The target is acyl carrier protein from Bacillus.

Target sequence: MQKGPMLMENNIEESLRNILSEISDNQNTFSIDDNEEINLNSIEFIKLIVELENYFGIEFDAEQLIDSNYNTIRKLVTFIKEKL

Starting antibody Fv, with its heavy chain (HC) and light chain (LC) each numbered sequentially: VH: QVQLQQSGAELARPGASVKLSCKATGYDFKYYNIQWVKQRPGQGMEWIGAINTYFGDTRYTQKFKGKATLTADKSSSTAFMQLRSLASEDSAVYYCARNLVPNMIVDLEYWGQGTTLTVSS VL: QAVVTQESALTTSPGETVTLTCRSSTGAVTTSNYANWVQEKPDHLFTGLIGGTSNRLPGVPARFSGSLIGDKAALTITGAQTEDEAIYFCALFYDDSFVFGGGTKLTVL

Folding the sequences together gives this model.
Amino acid sequence: MQKGPMLMENNIEESLRNILSEISDNQNTFSIDDNEEINLNSIEFIKLIVELENYFGIEFDAEQLIDSNYNTIRKLVTFIKEKL
Amino acid sequence: QVQLQQSGAELARPGASVKLSCKATGYDFKYYNIQWVKQRPGQGMEWIGAINTYFGDTRYTQKFKGKATLTADKSSSTAFMQLRSLASEDSAVYYCARNLVPNMIVDLEYWGQGTTLTVSS
Amino acid sequence: QAVVTQESALTTSPGETVTLTCRSSTGAVTTSNYANWVQEKPDHLFTGLIGGTSNRLPGVPARFSGSLIGDKAALTITGAQTEDEAIYFCALFYDDSFVFGGGTKLTVL
Repeated sequence: MQKGPMLMENNIEESLRNILSEISDNQNTFSIDDNEEINLNSIEFIKLIVELENYFGIEFDAEQLIDSNYNTIRKLVTFIKEKL
Repeated sequence: QVQLQQSGAELARPGASVKLSCKATGYDFKYYNIQWVKQRPGQGMEWIGAINTYFGDTRYTQKFKGKATLTADKSSSTAFMQLRSLASEDSAVYYCARNLVPNMIVDLEYWGQGTTLTVSS
Repeated sequence: QAVVTQESALTTSPGETVTLTCRSSTGAVTTSNYANWVQEKPDHLFTGLIGGTSNRLPGVPARFSGSLIGDKAALTITGAQTEDEAIYFCALFYDDSFVFGGGTKLTVL
């Protein structure tokens, strides 16, 4: 199934960083390095996953849904790209 | 039930501006782009542009850059299109439409009923 | 500027299969053009039928199908019905915008 192109040329990373900054109480999350661990509590993590699923129209793998699989920008971007 | 309810018919003079609205119900507005289309008799359909309702980013067909301005208000679930410097060629029916797929520009699934704009000298 | 070309008019009969085509001036239509088919009925009633070349949108009757045939996008109505009399537009995506065809008036007699 082919989802098609996004409205903006902005890549998946920029959208992810903007969504993350709306969810996280940590003001520095938008500017973290893409290999740096994202510091989210359990509630924020679930909110992020749900928001990404809704925004991108994707579904995260329930069996692989643990924090360490999705704990950096790079890991999240890679997963989203694979699902799109 | 996904519905896009557009504002009522408009009559404007050349050189004026008008702001058309598209109220969305039946779904979560911020997850789906709104696209705008112009239909003139004998001229067919023209894609004007789209707005990312989540972030407010926009894209326009070149012809409509400077003519149309798209905005969205998440709190009222309403998208807007302002048309400026109106001329007779702006007389048309204008539609808003929503994608099936969240925040993508590929499907024109749900359409509003259209807003007729008449620009008379 | 890309030009999208459709038959101006086609006539069919109830029960017949009819195929509408959608040609791009830039070359062969591919899945990267995300062809859309939209139906217009009287009083400006627009309904999306097909998106992404072949994906039937929710609630659209199974007699409508989308495909690529040769260099063109195609909408096929298998077993046309009298209520299918309408104008059918295709739209093709090019990099950052859709371009609509001129529409095909389908008459069902």

All structures and binding outcomes here are computed predictions, with no experiment behind them.

## Variant 1

HC Asn33Leu in CDR-H1 comes together with HC Val101Arg and Met104Arg in CDR-H3, and predicted binding is improved. HC positions 33 and 101 make no lasting contact with the target before or after, and HC Arg104 only grazes target Leu84, as the methionine does. Nearby, HC Ile105 stops packing against target Met6. These contacts do not explain the gain, and no single substitution can be credited. All three carry forward in the incumbent, the best design so far.

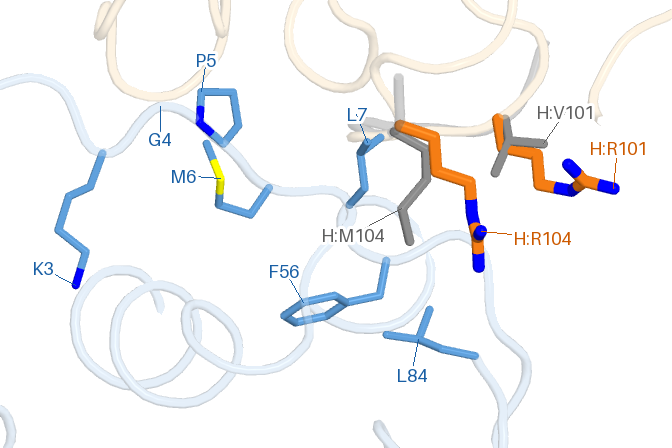
HC Met104Arg and Val101Arg are shown with old side chains in gray, new ones in orange, and target residues including Met6, Leu7 and Leu84 in blue. Throughout, dashed lines are the polar contacts of just the one model drawn; the discussion ignores those that don't recur across predictions.

## Variant 2

HC Asn52Trp, in CDR-H2, reduces predicted binding. The asparagine hydrogen-bonds to Tyr55 on a target helix, whereas the tryptophan merely brushes target Met6. HC Ile105 also loses the contact it has with target Leu7 in the incumbent. A bulky indole seems a poor replacement for a small amide placed to meet the tyrosine.

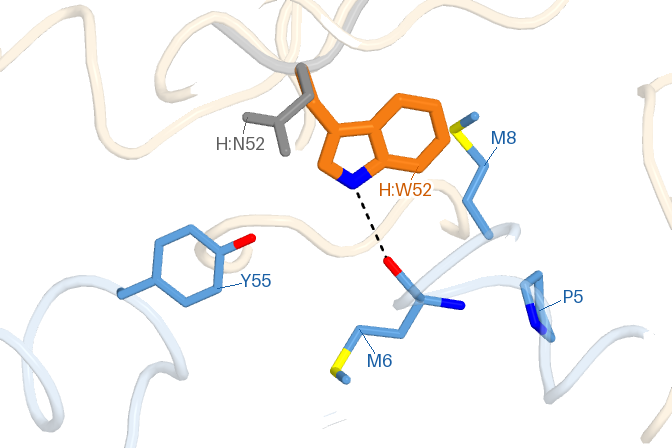
HC Asn52Trp is shown with target Pro5, Met6, Met8 and Tyr55.

## Variant 3

With HC Asn103Gly in CDR-H3, predicted binding is reduced. The asparagine rests against target Tyr55 and hydrogen-bonds to its backbone. Glycine makes only glancing contact with target Met6, Leu7 and Tyr55, and HC Tyr54 no longer packs against target Glu51. Removing the side chain probably costs the loop an anchor and may leave it more flexible.

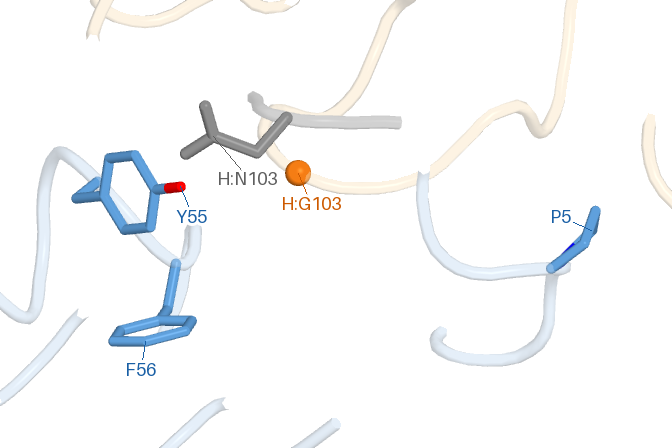
HC Asn103Gly appears beside target Pro5, Tyr55 and Phe56.

## Variant 4

The CDR-H1 substitution HC Tyr31Asn leaves predicted binding reduced. The tyrosine lies across Glu51, Asn54 and Tyr55 of a target helix and hydrogen-bonds to that glutamate. Asparagine retains only the contact with target Asn54. Although polar, it appears too short to reproduce the bond, and it has no ring to cover the helix surface.

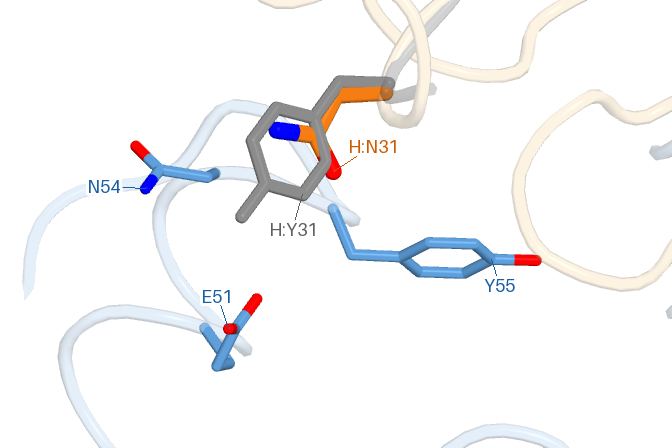
HC Tyr31Asn is drawn with target Glu51, Asn54 and Tyr55.

## Variant 5

HC Tyr31Leu, Phe55Trp and Ile105Arg alter all three HC loops, and predicted binding is greatly reduced. In the incumbent, HC Tyr31 bonds to target Glu51, HC Phe55 sits against target Ser15, Asn18 and Tyr55, and HC Ile105 meets target Leu7. The variant cannot be placed reliably on the target. A lost hydroxyl, a larger ring or a charge at a nonpolar contact could each contribute.

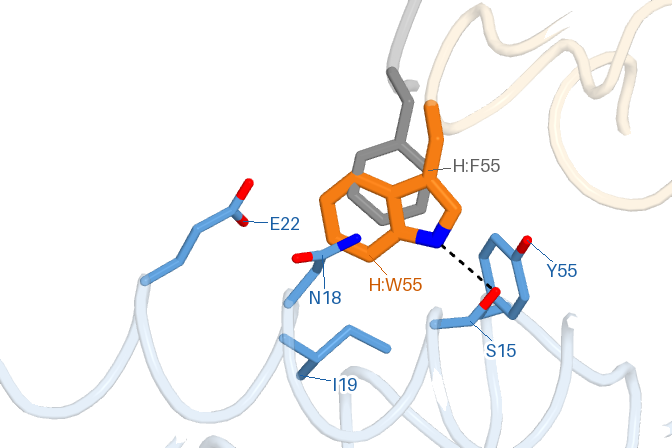
HC Phe55Trp is shown with target Ser15, Asn18, Ile19, Glu22 and Tyr55.

## Variant 6

On its own, HC Tyr54Leu in CDR-H2 sharply reduces predicted binding. The tyrosine spans two helical stretches of the target, packing against Ile19, Glu51 and Tyr55 while hydrogen-bonding to Glu22 and Glu51. With leucine, no dependable binding arrangement emerges. Hydrophobic bulk alone appears insufficient at a site that accommodates both a flat ring and a polar tip.

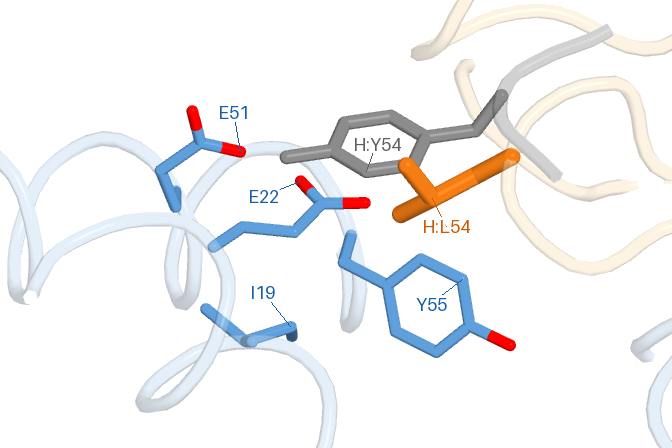
HC Tyr54Leu appears among target Ile19, Glu22, Glu51 and Tyr55.

## Variant 7

When HC Tyr54Arg joins HC Asn103Trp and Arg104Lys, predicted binding is greatly reduced. The modelled complex is too uncertain to assign new contacts. Arginine might seem suited to target Glu22 and Glu51, but the variant gives up both the tyrosine that bonds to them and the asparagine that holds the backbone of target Tyr55. Those losses plausibly outweigh the conservative swap at the peripheral HC position 104, though the effects are not separated.

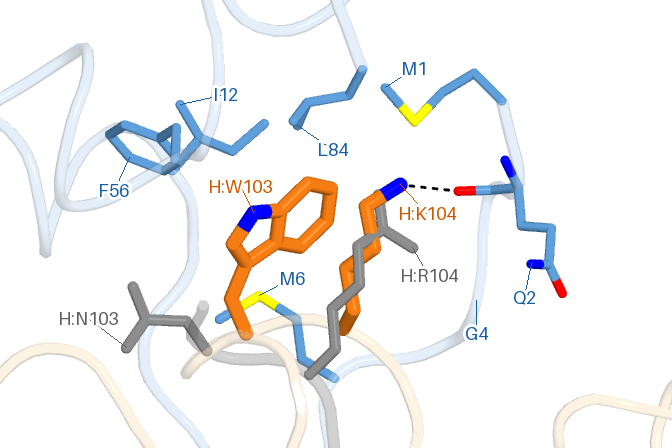
HC Asn103Trp and Arg104Lys are drawn with target residues including Met6, Ile12, Phe56 and Leu84.

## Variant 8

HC Asp57Glu lengthens an acidic side chain in CDR-H2, and predicted binding is essentially unchanged. The aspartate has no persistent partner on the target. Glutamate reaches target Met8 but also approaches target Glu14, so the added packing may be offset by repulsion between like charges. The incumbent keeps its aspartate.

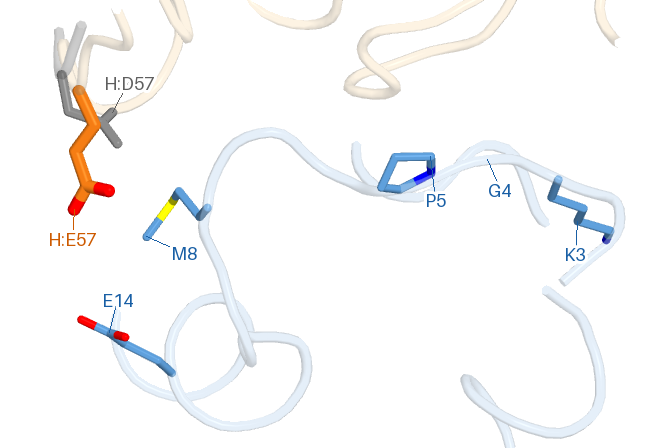
HC Asp57Glu is shown with target residues including Met8 and Glu14.

## Variant 9

Three CDR-H2 substitutions, HC Tyr54Val, Phe55Met and Asp57Arg, together reduce predicted binding severely. No trustworthy placement is found. The variant removes two neighboring rings that lie against the target helices, along with the hydrogen bonds to target Glu22 and Glu51. Variant 6 suggests that losing HC Tyr54 could be enough, leaving the effects of the other two substitutions open.

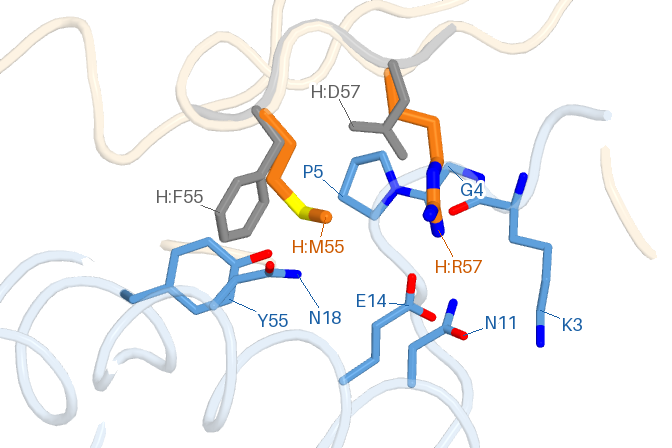
HC Asp57Arg and Phe55Met are overlaid on the incumbent's pose, with target residues including Glu14, Asn18 and Tyr55.

## Variant 10

HC Lys30Glu reverses a charge in CDR-H1, and predicted binding is greatly reduced. The lysine only skims target Glu51, yet with glutamate the binder has no convincing position on the target. A likely reason is electrostatic: the new negative charge would sit near the acidic residue that HC Tyr31 and Tyr54 both engage. Charge can matter even where direct contact is slight.

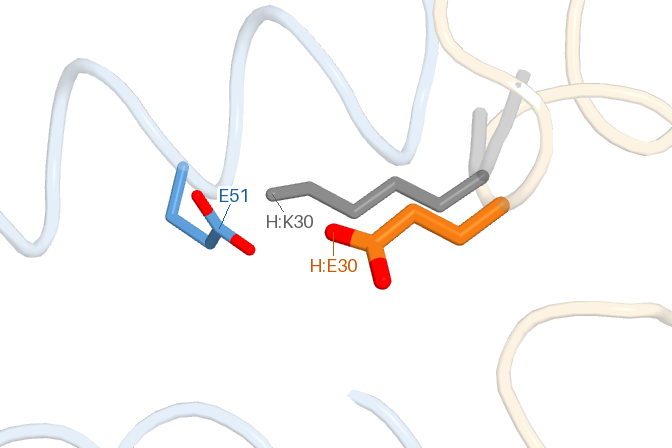
HC Lys30Glu is drawn with target Glu51.

## Variant 11

Removing a hydroxyl through HC Tyr54Phe reduces predicted binding. The ring still packs against target Glu51 and Tyr55 and now against Glu22, but both hydrogen bonds to the glutamates disappear, as does the contact with target Ile19. The penalty is smaller than with leucine, suggesting that the ring and the hydroxyl each contribute.

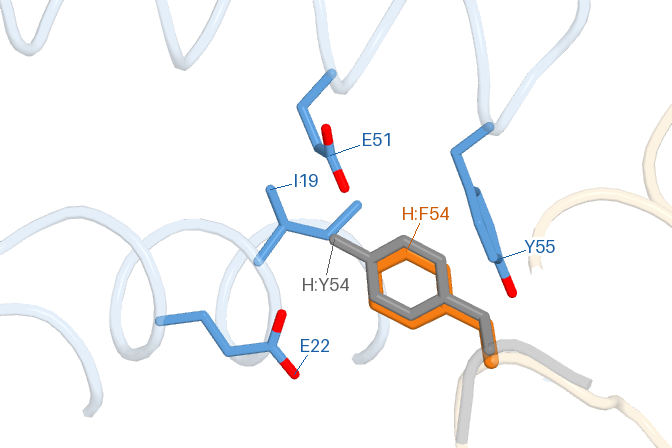
HC Tyr54Phe is shown among target Ile19, Glu22, Glu51 and Tyr55.

## Variant 12

This variant combines HC Asn52Trp and Thr58Ser in CDR-H2 with HC Val106Tyr in CDR-H3. Predicted binding is strongly reduced, and the new contacts cannot be assigned with confidence. Of the replaced residues, only HC Asn52 has a consistent partner, target Tyr55. Its substitution alone does less damage in variant 2, so one or both of the others probably add to the loss.

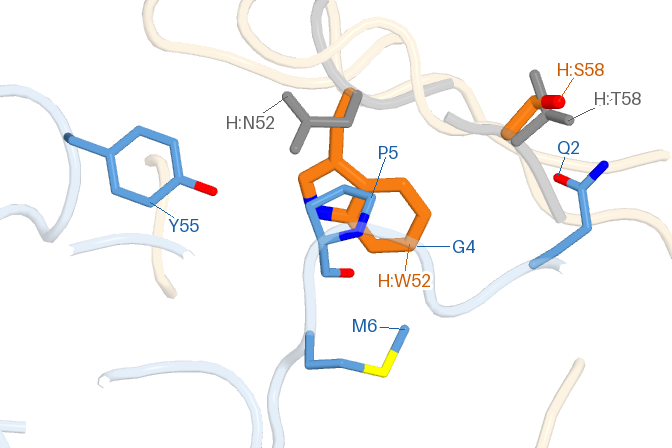
HC Asn52Trp and Thr58Ser are superimposed on the incumbent's pose, with target residues including Pro5, Met6 and Tyr55.

## Variant 13

With HC Asp57Ile and Arg59His in CDR-H2 and HC Arg104His in CDR-H3, predicted binding is reduced. HC position 57 remains without a regular partner. HC His59 packs against target Leu7, replacing a faint contact with target Met6, while HC Ile105 loses its hold on that leucine. HC His104 only brushes target Gly4, Pro5, Met6 and Leu84. Losing two arginines may be unfavorable against an acidic target, but the cause is not isolated.

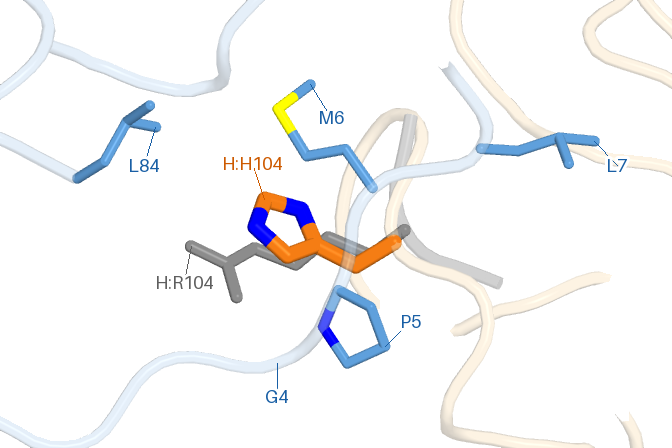
HC Arg104His appears with target Gly4, Pro5, Met6, Leu7 and Leu84.

## Variant 14

HC Asn103Asp exchanges an amide for a carboxylate, and predicted binding is reduced. Aspartate still rests on target Tyr55 but loses the bond to its backbone, forming a main-chain hydrogen bond with target Leu7 instead. HC Pro102 shifts from target Gly57 to Tyr55, and HC Arg104 gains a bond to the backbone of target Gly4. These additions apparently fail to make up for the amide, which can donate a hydrogen bond where a carboxylate cannot.

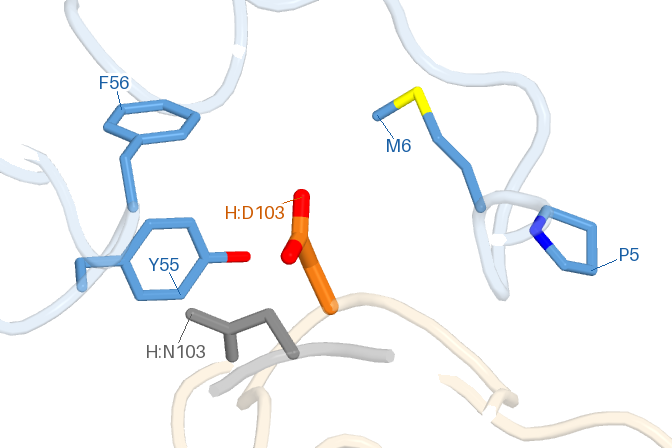
HC Asn103Asp is shown with target Pro5, Met6, Tyr55 and Phe56.

## Variant 15

At the same CDR-H3 position, HC Asn103Phe greatly reduces predicted binding. Phenylalanine maintains packing with target Tyr55 but lacks the hydrogen bond to its backbone. Glycine and aspartate also lose that bond at a smaller cost, so the large ring may additionally be hard to accommodate.

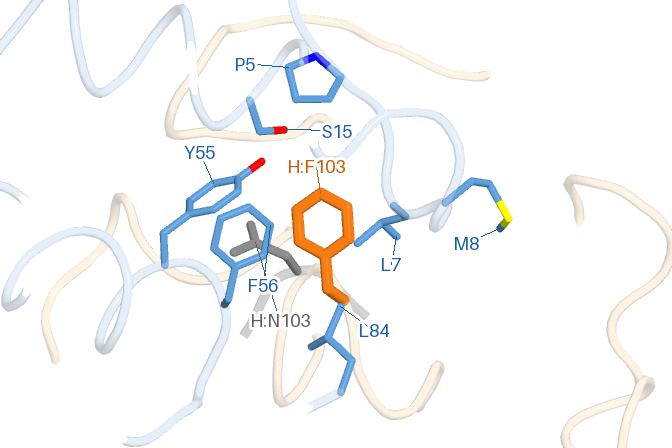
HC Asn103Phe is drawn with target residues including Leu7, Met8, Tyr55 and Phe56.

## Variant 16

HC Ile105Leu, in CDR-H3, improves predicted binding. Both isomers pack against Leu7 in the target's N-terminal loop, and elsewhere HC Tyr54 gains packing with target Glu22. Moving the side-chain branch away from the backbone may let the interface settle more closely while preserving a nonpolar contact. This variant becomes the incumbent.

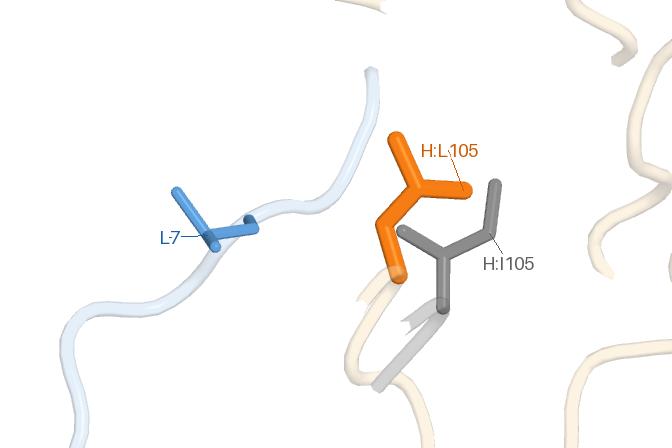
HC Ile105Leu is shown beside target Leu7.

## Variant 17

HC Tyr31Trp and Arg59Lys are paired with LC Tyr34Phe in CDR-L1, and predicted binding is sharply reduced. In the incumbent, HC Tyr31 bonds to target Glu51, LC Tyr34 lies against target Pro5, and HC Arg59 has no stable contact. The variant yields no reliable complex, although each swap stays within a chemical family. Losing HC Tyr31 is a plausible contributor given variant 4, but it cannot be singled out.

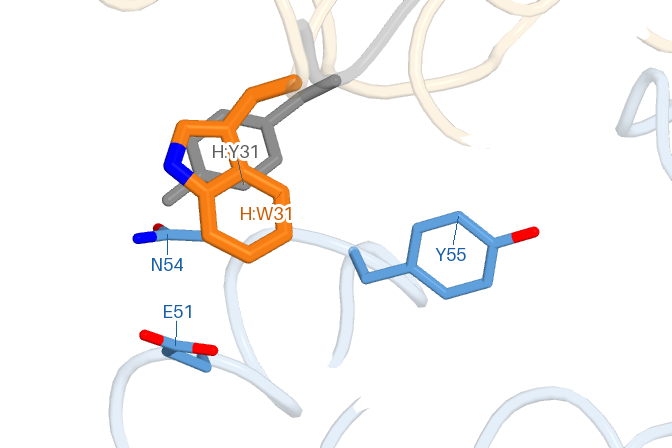
HC Tyr31Trp appears with target Glu51, Asn54 and Tyr55.

## Variant 18

With HC Asp57Thr in CDR-H2, predicted binding is improved. Where aspartate has no lasting contact, threonine hydrogen-bonds to target Glu9. HC Leu33, Ala50 and Asn52 all gain packing against target Met8, while LC Tyr34 lets go of target Pro5. A small, neutral hydroxyl side chain probably suits this acidic neighborhood better than aspartate or glutamate, allowing the target loop to draw in. The substitution is kept.

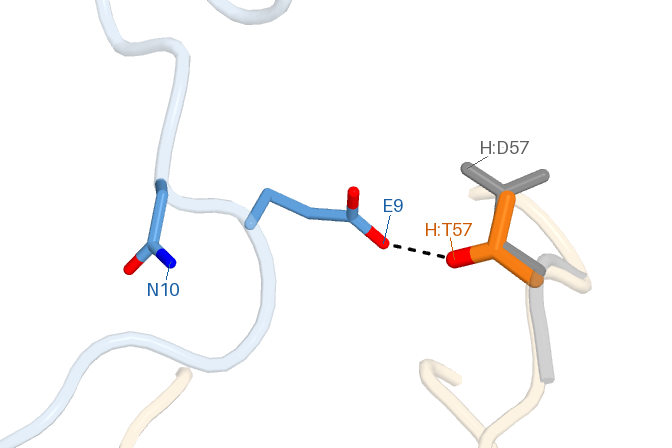
HC Asp57Thr is drawn with target Glu9 and Asn10.

## The resulting design

Variant 18 is the best design overall, carrying HC Asn33Leu, Asp57Thr, Val101Arg, Met104Arg and Ile105Leu with an unaltered LC. Its predicted binding is greatly improved over the start, and confidence in the modelled interface is moderate.

Final sequence: VH: QVQLQQSGAELARPGASVKLSCKATGYDFKYYLIQWVKQRPGQGMEWIGAINTYFGTTRYTQKFKGKATLTADKSSSTAFMQLRSLASEDSAVYYCARNLRPNRLVDLEYWGQGTTLTVSS VL: QAVVTQESALTTSPGETVTLTCRSSTGAVTTSNYANWVQEKPDHLFTGLIGGTSNRLPGVPARFSGSLIGDKAALTITGAQTEDEAIYFCALFYDDSFVFGGGTKLTVL

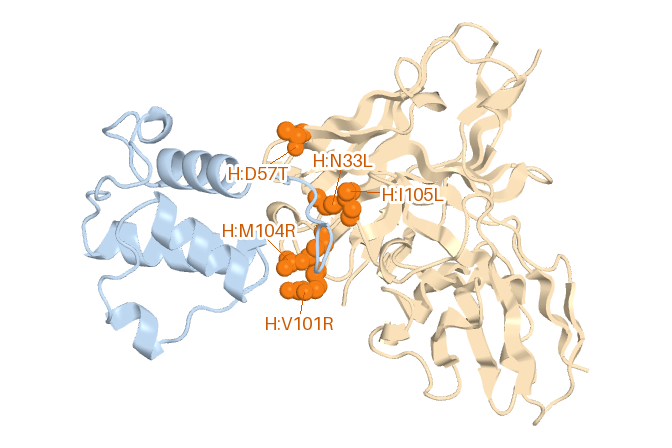
The whole final complex has the target in pale blue, the binder in pale orange, and side chains that differ from the start as orange spheres.

## What the target wants from a binder

On the target helices, the predictions favor tyrosines at HC positions 31 and 54, whose rings pack around target Tyr55. Both bond to target Glu51, and HC Tyr54 also bonds to target Glu22. HC Phe55 extends the aromatic surface over target Ser15, Asn18 and Ile19, though it is never varied alone. Asparagines are favored at HC positions 52 and 103, as compact hydrogen-bonding partners for target Tyr55.

Along the target's N-terminal loop, the predictions favor nonpolar packing supported by hydrogen bonds. HC Leu33, Ala50 and Leu105 gather around target Met8, while HC Val106, LC Tyr34 and LC Phe93 meet target Met6. HC Arg104 lies against target Pro5 and Leu7. HC Arg59, Asn103 and Leu105 bond to the loop's backbone, and a neutral threonine at HC position 57 engages target Glu9.

The predictions argue against replacing either HC Tyr31 or Tyr54, putting bulky rings at HC positions 52 or 103, stripping the side chain from HC position 103, and introducing negative charge at HC positions 30 or 103. They favor preserving the aromatic and amide core while making modest changes around it, where the binder faces the target loop.